Client: My target is a DUF3010 domain-containing protein from Flavobacterium, and the site is a helical face with a neighbouring strand and loops.

Target sequence: MKVCAIEIKSNKIIFVVLEKDSDNQITESTGKVKTIVLDDDHNHSQVIDCIETIHSHFNSLEIDKIVILSRSSKGQFSSSGISFKLEGFIQAYKNKPVEFVSPKTLSAFYKKNTLGIAAQFSYQSEASKLAYYILNS

Starting nanobody: EVQLVESGGGLVQPGGSLTLSCAASGSTFTPKYMAWYRQAPGKKRELVAGITEKGSTLYMDSVKGRFTISRDNAKNSVYLQMNSLRAEDTAVYYCAALYLLSEYVKKYWGQGTLVTVSS

Folding the sequences together gives this model.
Amino acid sequence: MKVCAIEIKSNKIIFVVLEKDSDNQITESTGKVKTIVLDDDHNHSQVIDCIETIHSHFNSLEIDKIVILSRSSKGQFSSSGISFKLEGFIQAYKNKPVEFVSPKTLSAFYKKNTLGIAAQFSYQSEASKLAYYILNS
Amino acid sequence: EVQLVESGGGLVQPGGSLTLSCAASGSTFTPKYMAWYRQAPGKKRELVAGITEKGSTLYMDSVKGRFTISRDNAKNSVYLQMNSLRAEDTAVYYCAALYLLSEYVKKYWGQGTLVTVSS
Repeated sequence: MKVCAIEIKSNKIIFVVLEKDSDNQITESTGKVKTIVLDDDHNHSQVIDCIETIHSHFNSLEIDKIVILSRSSKGQFSSSGISFKLEGFIQAYKNKPVEFVSPKTLSAFYKKNTLGIAAQFSYQSEASKLAYYILNS
Repeated sequence: EVQLVESGGGLVQPGGSLTLSCAASGSTFTPKYMAWYRQAPGKKRELVAGITEKGSTLYMDSVKGRFTISRDNAKNSVYLQMNSLRAEDTAVYYCAALYLLSEYVKKYWGQGTLVTVSS
């Protein structure tokens, strides 16, 4: 099973891709592209390019599932909630299931379990935890 | 600068067949992913079929079993074999290629080729 886990921070989509093989070994498969950024969510051509880039990237990864770390609707964001727009762009992906996991669910799992892989960068930490949770739940 | 050039569009009767071709030039790297999109008049551009560098394919539901995507990595080319064509397949077909550039991806588009399916 190969999963793409996503944390959205402000105008940035952060990816981690993990794969579990037939021997239950988990490997890091994110590759070189770890983020996608939308600079101006009021620019129509940037929005269209962002959506198509996200979906083409998912298609290129040969993944079985996409999982998003859910966000509080009560959170504050500059630029009128660009993070929720990015969430919507990902939810519009048609070729594989897109699911949500709450931070509370993730936190509960890690009270009883340890993360069995290392994130390549600190900013991928939450997405790494999410991907590992999905592969072991 | 990557350039994509489509060919093979034209007029065909319902039930007919066409092969679309797209050649990528301007880079020494193999595209990570290549795809065909289409845009009918008054409609949004939609993904028709895609193929990864490893040869894994995906298709939109309405073309499964009728269309076949393939690629030739030596020629940096992608093909779309379209069989059992229907009037609703009438559209401008666009080739797209996704390249990995350092730590980001870049998507390139062709200019499009018109496919018309009518009696």

Consultant: All the structures and outcomes here are computed, with no experimental confirmation. Numbering runs sequentially along each chain, without an antibody scheme. Each design is compared with the parent, meaning the best design so far.

Client: How do L98N and E103W together change the binder's affinity?

Consultant: They are predicted to lower it. Both sit in CDR3, where L98 rests against target S56 and E103 only grazes target K32 and V33. The variant has no reliable placement on the target, and this pair alone cannot show which edit is responsible.

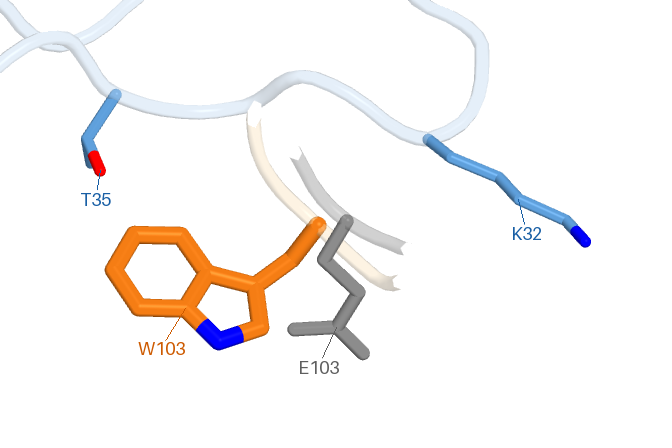
E103W near target K32 and T35, with the old side chain gray, the new one orange and target residues blue. Here and below, any dashes link polar atoms that lie close in one sampled model; the discussion ignores those that don't recur across predictions.

Client: Does L98N alone bind more tightly than the parent?

Consultant: No, predicted binding is weaker, again without a dependable pose. Asparagine is close to leucine in size but polar, so the spot against target S56 may need a nonpolar side chain.

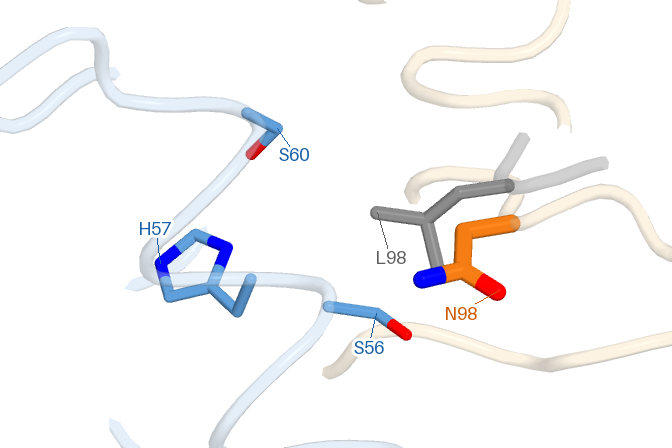
L98N with target S56, H57 and S60.

Client: What would you expect from K32T with Y33R?

Consultant: Expect weaker binding. In CDR1, binder K32 leans on target S60, while Y33 lies across target S56, N59 and S60 and hydrogen-bonds to N59. The variant's placement is uncertain. Losing that broad aromatic contact is a plausible cause, though the edits are not separated.

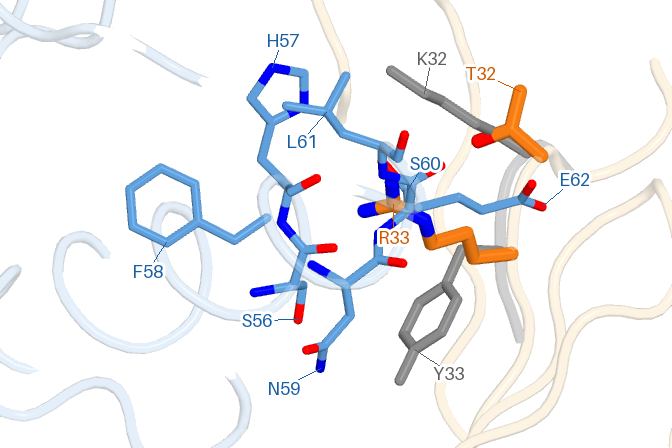
Y33R and K32T laid onto the parent's pose, beside target S56 through E62.

Client: Is the L100I variant predicted to be the better binder?

Consultant: Yes, far better, and it becomes the parent. This CDR3 residue contacts target K32 and V33 before and after, but binder V105 now also reaches target T53 and H57. Isoleucine branches nearer the backbone, which may settle the loop more snugly against the helix.

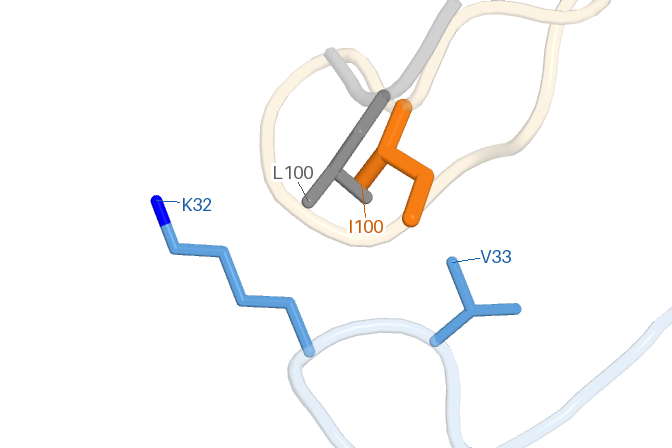
L100I with target K32 and V33.

Client: Does K32S in the binder reduce binding?

Consultant: No, predicted binding holds. In this parent the lysine only brushes target S60, as does serine, so there seems little to lose locally. The salt bridge from framework R45 to target E52 disappears without evident cost. The parent stays.

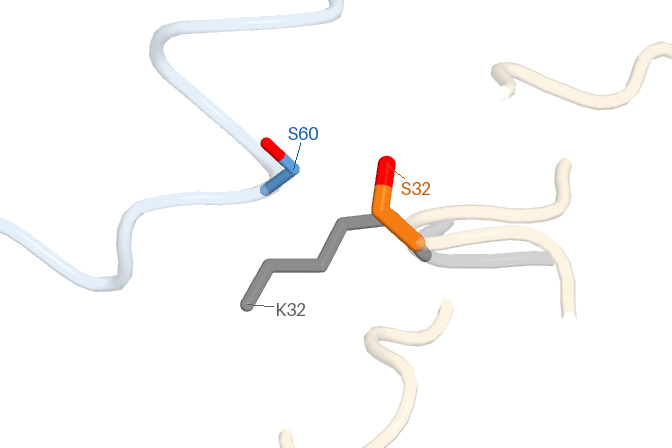
Binder K32S beside target S60.

Client: How does S102D change affinity?

Consultant: The prediction leaves it about unchanged, so the edit is not kept. Serine and aspartate at this CDR3 position both skim target K32, probably too loosely for the opposite charge to help. Framework Y37 also loses its hydrogen bond to target S56.

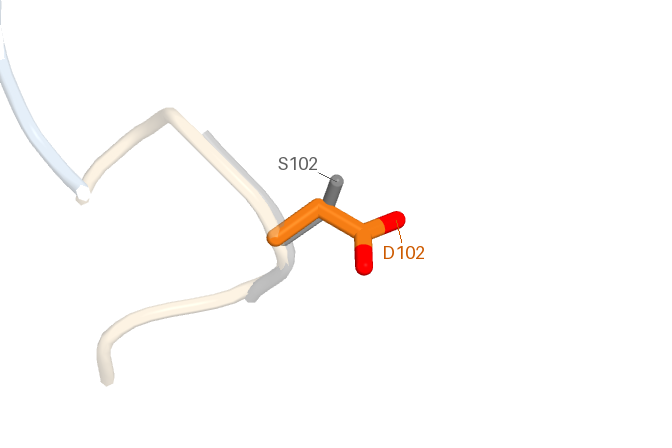
S102D, with no target residue near enough to be drawn.

Client: Does the V105H variant bind more tightly than the parent?

Consultant: No, modelled binding is far weaker. V105 in CDR3 nestles among target V33, I36, T53 and H57, where loop, strand and helix meet. With histidine, no trustworthy pose emerges. A larger, polar ring probably fits poorly in this partly hydrophobic niche.

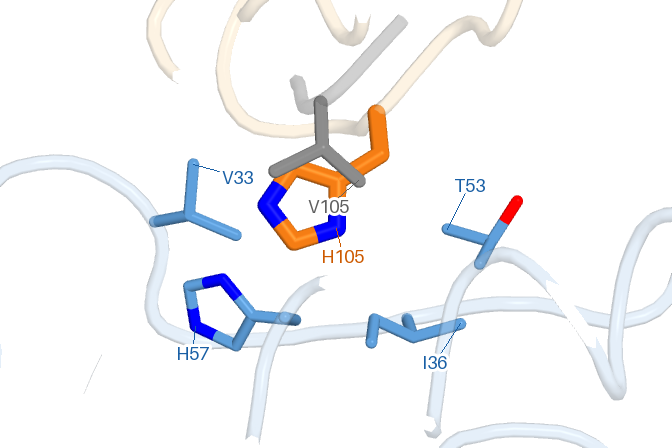
V105H among target V33, I36, T53 and H57.

Client: What would you expect from K32I with K54R in the binder?

Consultant: Expect stronger binding, and both edits carry forward. In CDR1, I32 settles against target S60, which lysine hardly reaches. In CDR2, K54 simply touches target E62, whereas R54 forms a salt bridge with it, despite lying near the positive target K2. Binder K107 gains contact with target E52, and binder S56 loses its hydrogen bond to target E62. Closer packing, charge pairing or both could explain the gain.

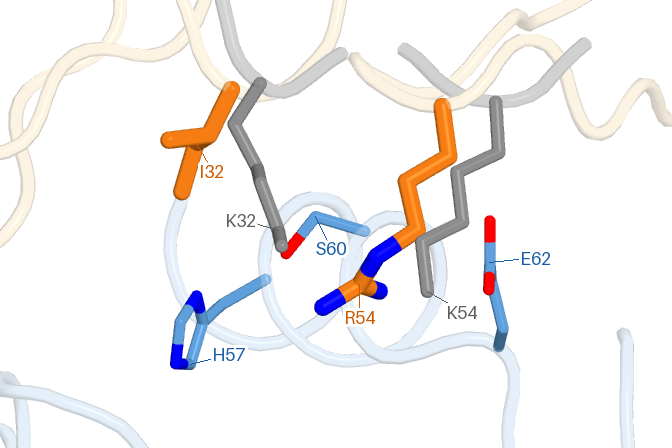
Binder K32I and K54R with target H57, S60 and E62.

Client: Is T52Y predicted to give a better binder?

Consultant: No, a far worse one. T52 in CDR2 fits against target S60 and E62 and hydrogen-bonds to E62. The tyrosine variant cannot be placed with confidence. It still offers a hydroxyl, but on a ring that is probably too bulky here.

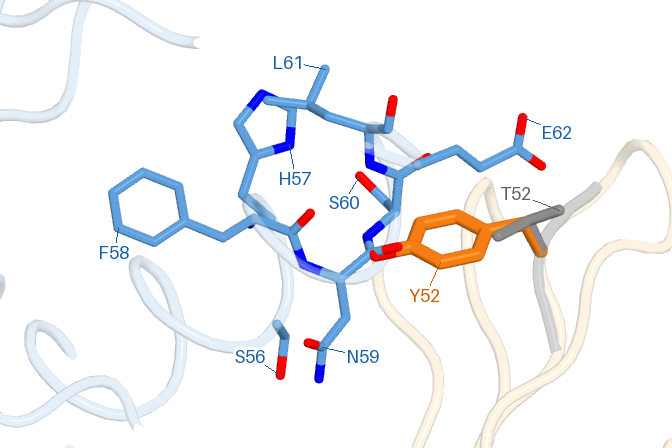
T52Y laid onto the parent's pose, beside target S56 through E62.

Client: And T52F, does it reduce or increase binding?

Consultant: It reduces predicted binding sharply, and the pose is again unresolved. Phenylalanine cannot replace threonine's hydrogen bond to target E62. Since the ring fares badly with or without a hydroxyl, size is the likely shared problem.

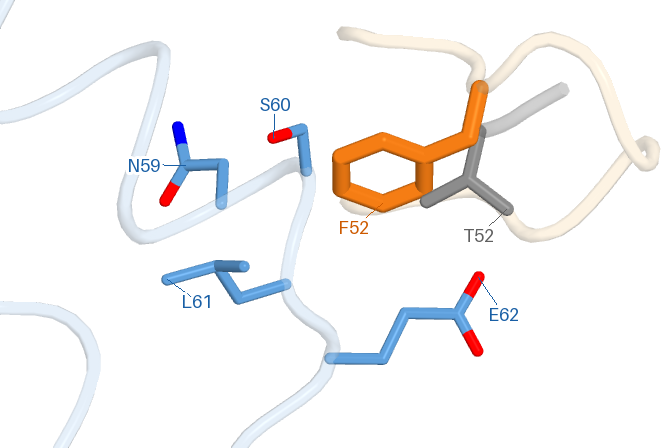
T52F with target N59, S60, L61 and E62.

Client: How does K107Q change affinity?

Consultant: It is predicted to raise it, making this the new parent. K107 in CDR3 lies against target E52 and S56 and hydrogen-bonds to that serine. Glutamine keeps the hydrogen bond but gives up the packing, so the contacts do not explain the gain. Perhaps a neutral amide is cheaper to shield from water than a charge.

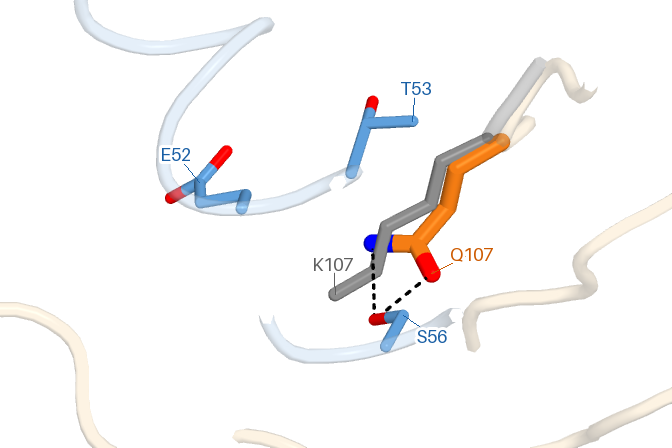
K107Q with target E52, T53 and S56.

Client: With S56T, does the binder hold on more tightly?

Consultant: No, computed binding is essentially unchanged, and the parent stays. Binder S56 in CDR2 touches target E62, and threonine adds a hydrogen bond to that contact. The glutamate already pairs with binder T52 and R54, so another partner may add little.

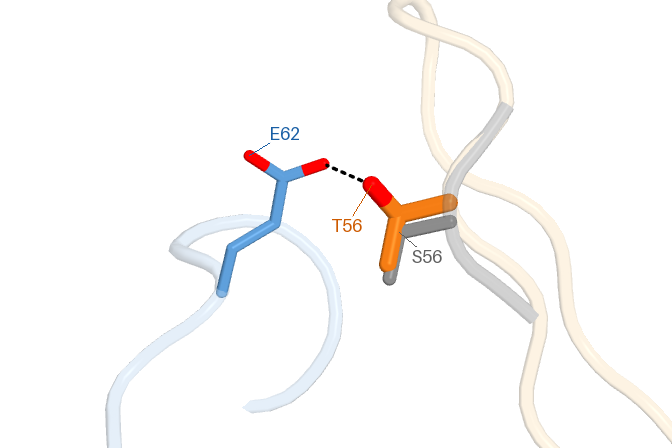
Binder S56T beside target E62.

Client: What would you expect from L98Y?

Consultant: Expect much weaker binding. In this parent, L98 sits against target S56 and H57. Tyrosine keeps both, reaches target S60 and hydrogen-bonds to target H57. Elsewhere, though, binder Y37 loses its hydrogen bond to target S56, V105 leaves target H57, and framework W109 leaves target E52. The larger ring seems to gain its contacts by displacing its neighbours.

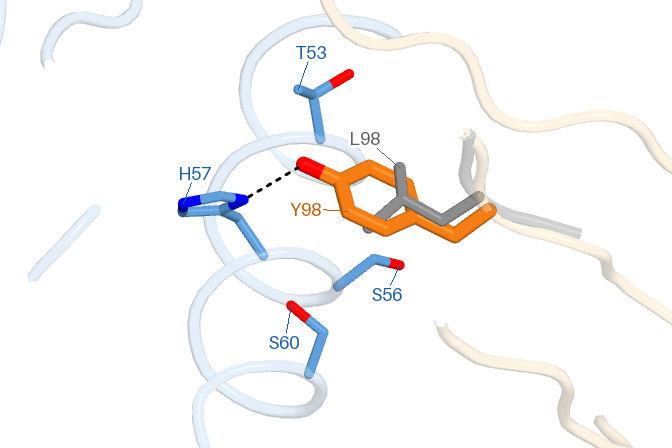
L98Y with target T53, S56, H57 and S60.

Client: Is L58V with I100R predicted to be the better binder?

Consultant: No, it is predicted worse. In CDR2, L58 contacts target N59, while valine meets target N95 instead. Arginine keeps isoleucine's contact with target V33 but puts a charge beside a hydrophobic residue, and binder V105 loses target T53. Either edit could be responsible.

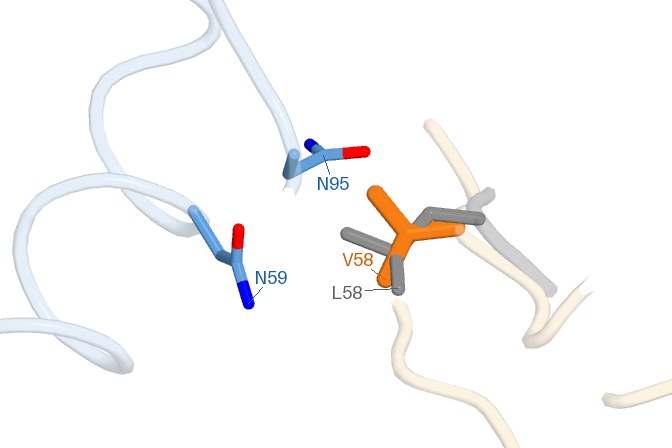
L58V with target N59 and N95.

Client: Does I100L with S102E reduce or increase binding?

Consultant: It reduces predicted binding. I100 now contacts target V33, and leucine touches target K32 as well. Binder position 102 stays at the fringe of that lysine even as glutamate. These contacts do not explain the drop. It fits the earlier preference for isoleucine, but S102E may contribute.

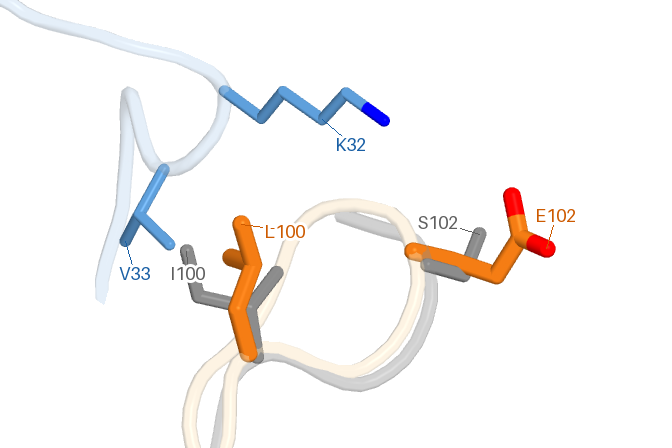
I100L and S102E with target K32 and V33.

Client: Which design ranks highest overall?

Consultant: The binder carrying K32I, K54R, L100I and K107Q, which is predicted to bind far better than the start.

Its sequence: EVQLVESGGGLVQPGGSLTLSCAASGSTFTPIYMAWYRQAPGKKRELVAGITERGSTLYMDSVKGRFTISRDNAKNSVYLQMNSLRAEDTAVYYCAALYILSEYVKQYWGQGTLVTVSS

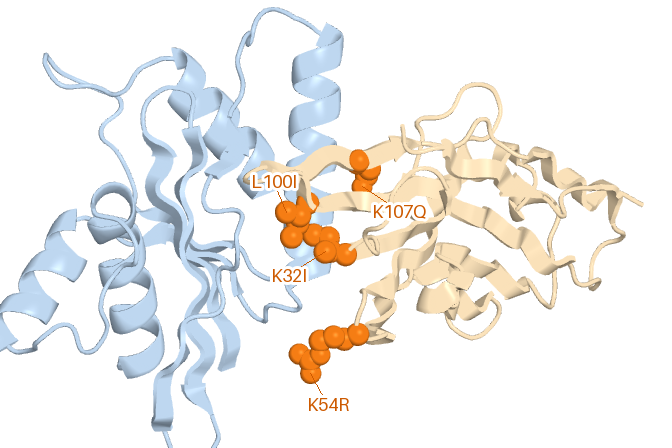
The whole final complex, with the target pale blue, the binder pale orange and side chains that differ from the start as orange spheres.

Client: So what does this target want from a binder?

Consultant: The predictions favor compact nonpolar side chains in CDR3: L98 against target S56 and H57, I100 on target V33, and V105 among target V33, I36, T53 and H57. At binder 107, they prefer a neutral glutamine to lysine for hydrogen bonding to target S56.

Around target N59, S60 and E62, they favor a small, polar T52. Aromatic Y33, nonpolar I32 and L58, and positive R54 complete that side of the binder, though their support comes only from paired edits. Framework Y37 meets target S56, while R45 and W109 meet target E52.

They argue against aromatic rings at binder 52, asparagine or tyrosine at 98, and histidine at 105. An acid at 102 or an extra hydrogen bond from binder 56 brings no predicted gain. Judge any new contact by what it costs the rest of the interface.